Biochemist: The target is a mitochondrial import inner membrane translocase subunit from Eurotiomycetidae, possibly just one domain: MDQSLDVSKLSDADKKELSQHLQNESQKAAIQQNVHHLADTCWKKCITSKITSGRLDKNEEACASNCVDRWMDTNLAVLKHLETLQRQ

The starting minibinder is: MSYKDFFKEIVIIFIMAIAFIKGLEEKVPDPKEKAKKIKIRWNSFKKRYKEFKKENKNKKLSPLESFLQKMIDTLVDYGDDLIKKILDLVKNN

Backbone model:
């Protein structure tokens, strides 16, 4: 008996549901990876001394804030443009 | 506050968490107190973000706001795991 999984026996609705689930999980992983990379990049740029207090000093926090702002400006510009077009 | 402001704050908390984890390799003094400060800021962020979403529940979100909300909601789950990792690391020290 071929009781093993046989993808050809899945309904079209089941195949679509599986595909959408895999896309959703891929999107979540991409968000986590991109933001982790952003945080690691900004850390390397802005944190030049050992963390001694469990928080960033004023200069480190300003550097990190500017680093994140530049990333947002680059990666969110397309969505802002689309938002402007929808209002027209 | 806006969704852009909350996104920036969650990334800054992640920067603090990553810097703290790397600093533990160099024998940071009072690691439990420092981890507690990061946890407090994380819990404060989650509370403020939850209240912000509740206050804006009935408002129609722009495409940018909808995208940011999706990103931040995903990152809250990751942040809970990251804070748990920090607390586990200091528990073993």
């Amino acid at each position: 008996m071929d009781q093993s999984l046989d993808v050809s026996k899945l309904s079209d609705a089941d195949k679509k549901e599986l595909s959408q689930h895999l896309q959703n999980e891929s999107q979540k992983a991409a968000i986590q990876q991109n933001v982790h990379h952003l945080a690691d990049t900004c850390w390397k740029k802005c944190i030049t001394s050992k963390i001694t207090s469990g928080r960033l000093d004023k200069n480190e926090e300003a550097c990190a804030s500017n680093c994140v702002d530049r990333w947002m400006d680059t990666n969110l510009a397309v969505l802002k443009h689309l938002e402007t077009l929808q209002r027209q | 506050m806006s969704y852009k402001d909350f996104f920036k704050e969650i990334v800054i908390i992640f920067i603090m968490a990553i810097a703290f984890i790397k600093g533990l390799e160099e024998k940071v003094p009072d690691p439990k107190e420092k981890a507690k400060k990061i946890k407090i800021r994380w819990n404060s962020f989650k509370k403020r973000y939850k209240e912000f979403k509740k206050e804006n529940k009935n408002k129609k979100l722009s495409p940018l706001e909808s995208f940011l909300q999706k990103m931040i909601d995903t990152l809250v789950d990751y942040g809970d795991d990251l804070i748990k990792k920090i607390l586990d690391l200091v528990k073993n020290n």

Structural biologist: All the structures and binding effects we discuss are computed, not measured.

Biochemist: The first candidate is E26D, at a binder loop glutamate that forms a salt bridge with target K50. What happens?

Structural biologist: Predicted binding is essentially unchanged. Aspartate keeps the bridge, so the shorter acid apparently suffices. The starting design remains the running best.

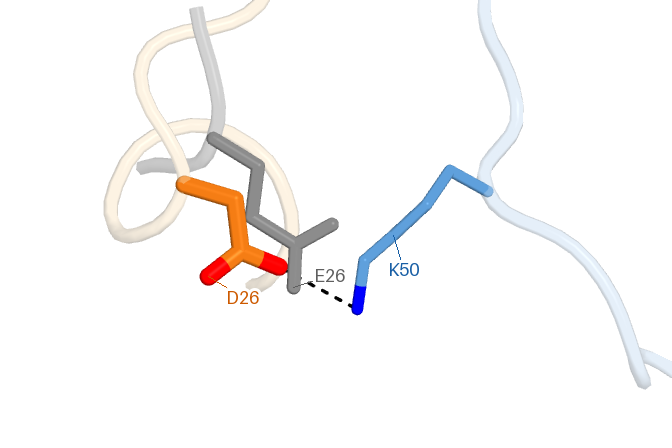
E26D beside target K50, with the old side chain gray, the new one orange and target residues blue. Here and below, any dashes link polar atoms that lie close in one sampled model; a bond that most other predictions lack is treated as absent in the text.

Biochemist: What about K4I with I38Y? In helix 1, K4 touches target M72 and pairs with D73; in helix 2, I38 grazes target G54.

Structural biologist: Together they are predicted to impair binding severely, leaving no reliable pose. Losing the charge pair or adding a bulky ring could be responsible.

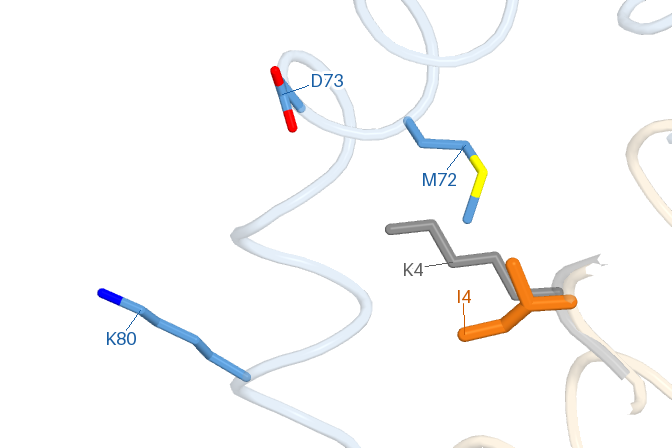
K4I with target M72, D73 and K80.

Biochemist: And A19K with K70R? A19, in helix 1, rests against target W43 and I51, while K70, in helix 3, brushes target Q27.

Structural biologist: This pair is predicted to impair binding, and the placement becomes uncertain. Lysine may suit that hydrophobic spot poorly, though neither substitution is isolated.

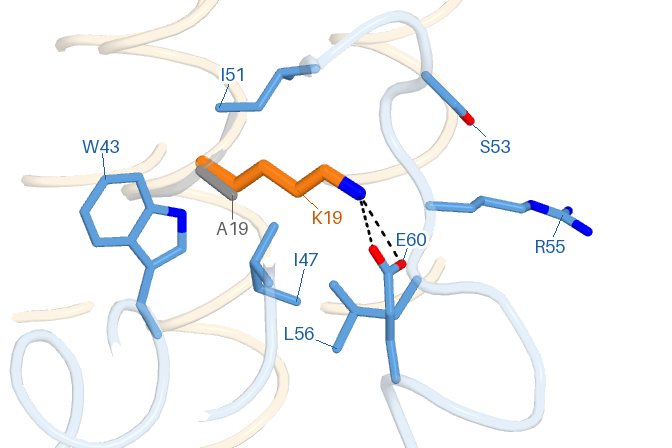
A19K with target residues including W43 and I51.

Biochemist: I15Q changes a helix 1 residue lying against target A39 and W43. How does it fare?

Structural biologist: It is predicted to impair binding greatly, with no dependable pose. Glutamine probably puts a polar amide where the target needs a nonpolar partner.

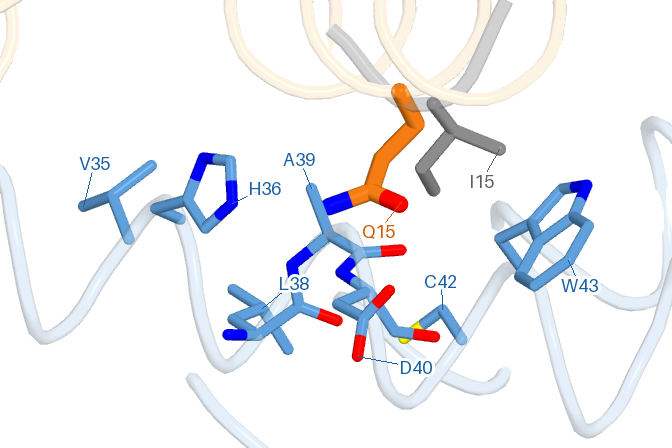
I15Q laid onto the earlier pose, with target residues including A39 and W43.

Biochemist: One turn-mate of that residue, F14, contacts target V35. What does F14V do?

Structural biologist: It is predicted to impair binding. Valine makes no lasting contact, the pose shifts, and helix 3 loses contacts with target K28, I31 and Q32. The larger ring seems to help seat the binder.

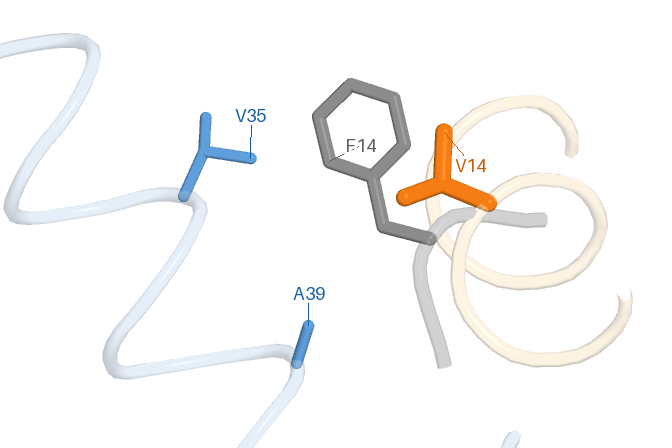
F14V with target V35 and A39.

Biochemist: In helix 3, L64 sits against target L76 and K80. What about L64I?

Structural biologist: That is also predicted to impair binding. The binder repositions, bringing I64 against target K28, I31 and L85 and breaking binder R41's salt bridge with target E61. Branching nearer the backbone may fit the original site poorly.

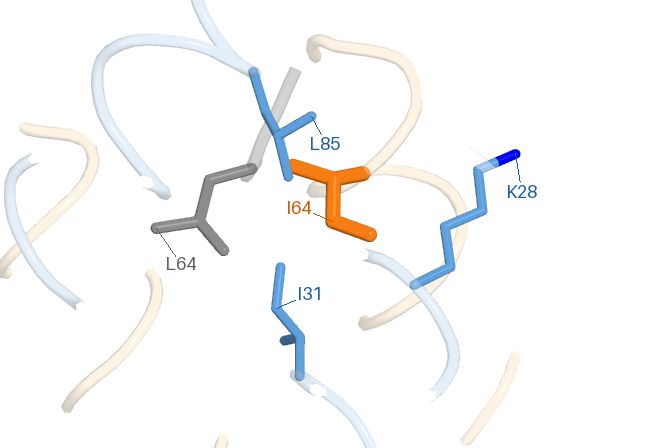
L64I with target K28, I31 and L85, the old binder laid onto the new pose.

Biochemist: Now S62H with L75V. Loop residue S62 has no steady partner; L75, in helix 3, touches target I31 and V35.

Structural biologist: The combination is predicted to impair binding. In a shifted pose, H62 meets target L85 and V75 has no consistent contact. Valine may be too short, but histidine could contribute too.

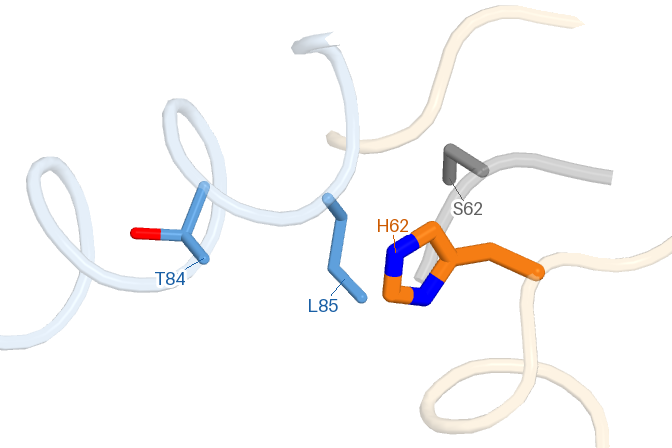
S62H with target T84 and L85, the old binder laid onto the new pose.

Biochemist: What does A19P do on its own, replacing the alanine against target W43 and I51?

Structural biologist: It is predicted to improve binding and becomes the running best. Proline keeps only W43, but binder I18 gains target D40 and W43, and binder F7 gains target L38. Proline often bends helices, which may settle this one more closely against the target.

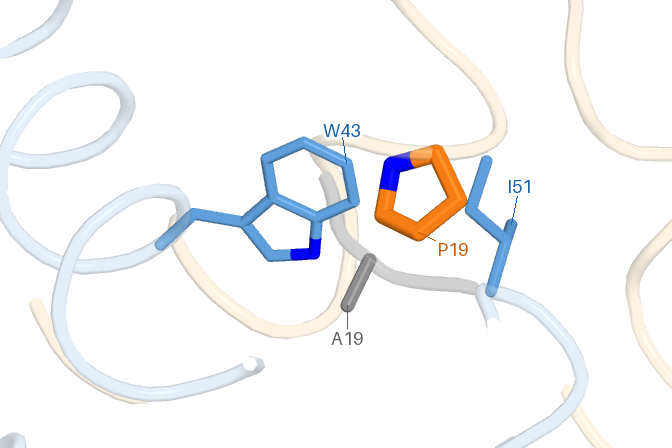
A19P with target W43 and I51.

Biochemist: On that background, what about I15V with R41E? I15 now touches target A39, C42 and W43, and R41, in helix 2, pairs with target E61.

Structural biologist: They are predicted to impair binding sharply, and no trustworthy pose emerges. Valine may underfill the site, glutamate may repel E61, or both.

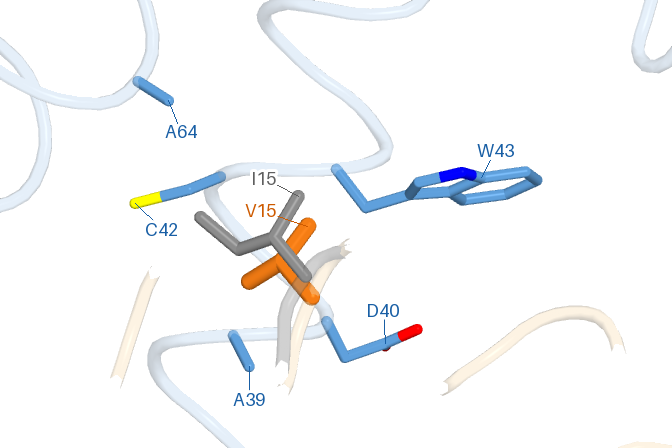
I15V laid onto the earlier pose, with target residues including A39, C42 and W43.

Biochemist: And R41Y alone, at that same partner of target E61?

Structural biologist: Predicted binding holds level, and the running best stays. Tyrosine leans on target R55 instead, so the salt bridge appears replaceable.

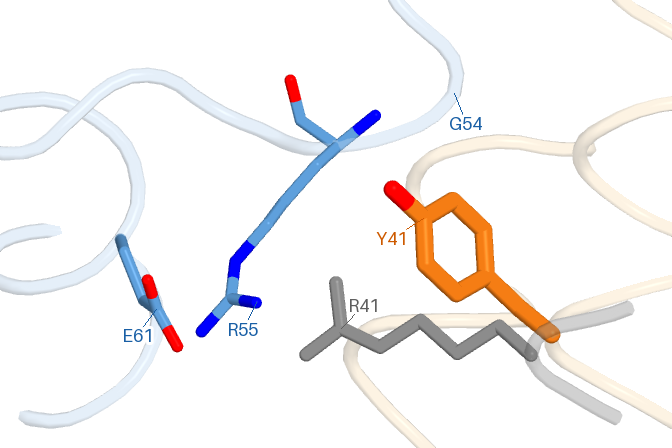
R41Y with target G54, R55 and E61.

Biochemist: Back in helix 1, I18 lies against target A39, D40 and W43. What about I18L?

Structural biologist: It is predicted to impair binding drastically. Leucine touches the same residues, so the contacts don't explain the loss.

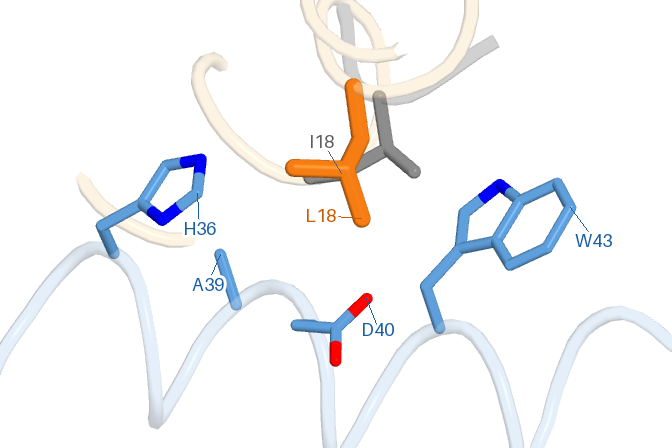
I18L with target H36, A39, D40 and W43.

Biochemist: Take K4R with K8R. Here K4 touches target M72, while K8 hydrogen-bonds to target S65, touches V68 and pairs with D69.

Structural biologist: These are predicted to improve binding, giving a new running best. R4 keeps M72 and bridges to both D69 and D73, despite nearing the positive target K80. R8 retains the D69 bridge but loses the hydrogen bond, and binder S62 gains one to target E83. Arginine's broad charged group plausibly suits this acidic patch, though the credit belongs to the pair.

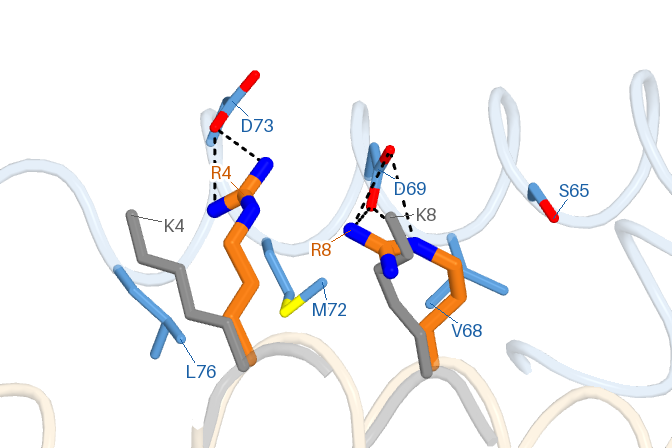
K4R and K8R with target residues including S65, D69, M72 and D73.

Biochemist: What about I12R with F67Y? I12, in helix 1, touches target S65; F67, in helix 3, touches target L76 and L79.

Structural biologist: Predicted binding is about the same, so neither is kept. R12 pairs with E61 and hydrogen-bonds to S65, while Y67 keeps both leucines. The cost of shedding water may offset the new polar contacts.

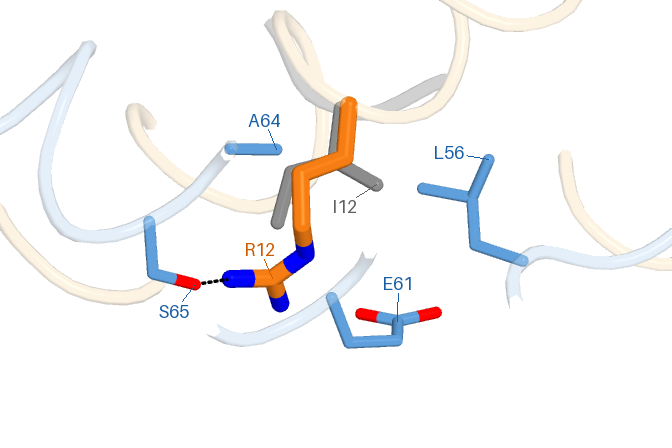
I12R with target L56, E61, A64 and S65.

Biochemist: K22, in helix 1, pairs with target D40, touches W43 and sits near K44. How does K22A fare?

Structural biologist: It makes no real difference to predicted binding, although alanine has no stable contact. Relief from K44's repulsion may balance the lost attraction.

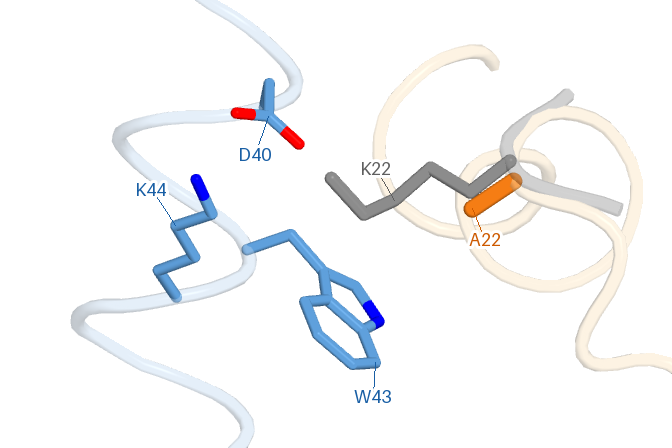
K22A with target D40, W43 and K44.

Biochemist: And K22S, at the same lysine?

Structural biologist: Again, predicted binding hardly moves. Serine only skims target D40, supporting the idea that lysine adds little overall. K22 stays.

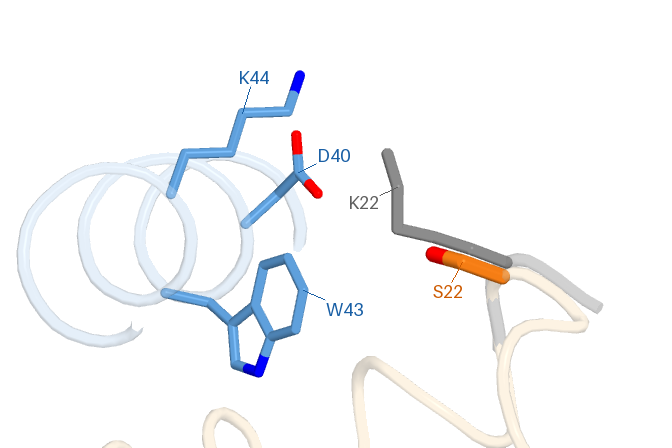
K22S with target D40, W43 and K44.

Biochemist: In helix 2, K34 touches target loop residues S53 and G54. What does K34Y do?

Structural biologist: This substitution is predicted to improve binding and is kept. Tyrosine lies against target I51 and G54, while binder L24 and K27 gain contact with target W43. The ring probably covers this nonpolar part of the loop better than lysine does.

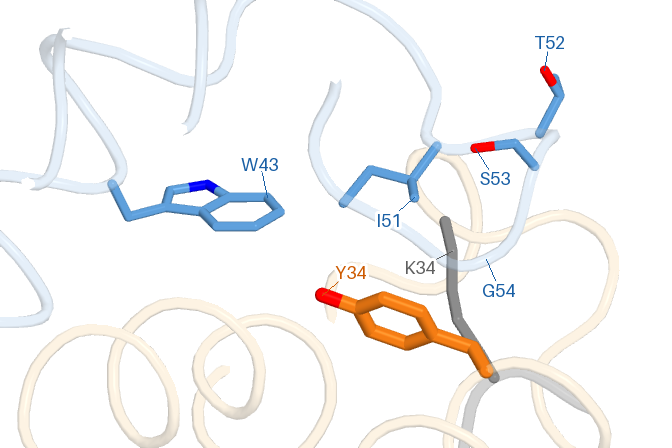
K34Y with target W43, I51, T52, S53 and G54.

Biochemist: Which design comes out best overall?

Structural biologist: The one carrying K4R, K8R, A19P and K34Y. It is predicted to improve binding greatly over the start, with a confidently modelled interface: MSYRDFFREIVIIFIMAIPFIKGLEEKVPDPKEYAKKIKIRWNSFKKRYKEFKKENKNKKLSPLESFLQKMIDTLVDYGDDLIKKILDLVKNN

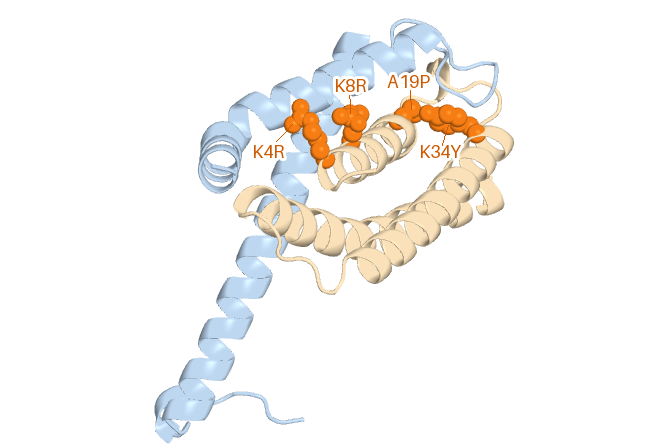
The final complex, with the target pale blue, the binder pale orange and side chains differing from the start as orange spheres.

Biochemist: So what does this target want from a binder?

Structural biologist: The predictions favor a closely fitted nonpolar face. Binder F7 and V11 cover target L38 and V68, F14 covers V35, and I15, I18 and P19 gather around W43. In helix 3, binder L64 and F67 meet target L76 and L79, while L75 meets I31 and V35. Around that face, they favor arginines at binder positions 4 and 8, toward target D69 and D73, and tyrosine at 34, against target I51.

Binder positions 22, 26 and 41 tolerate some change, though glutamate at 41 is suspect. The predictions argue against a polar residue at 15, shrinking F14, or swapping leucine and isoleucine at 18 or 64. Along this face, side-chain shape appears to matter as well as hydrophobicity.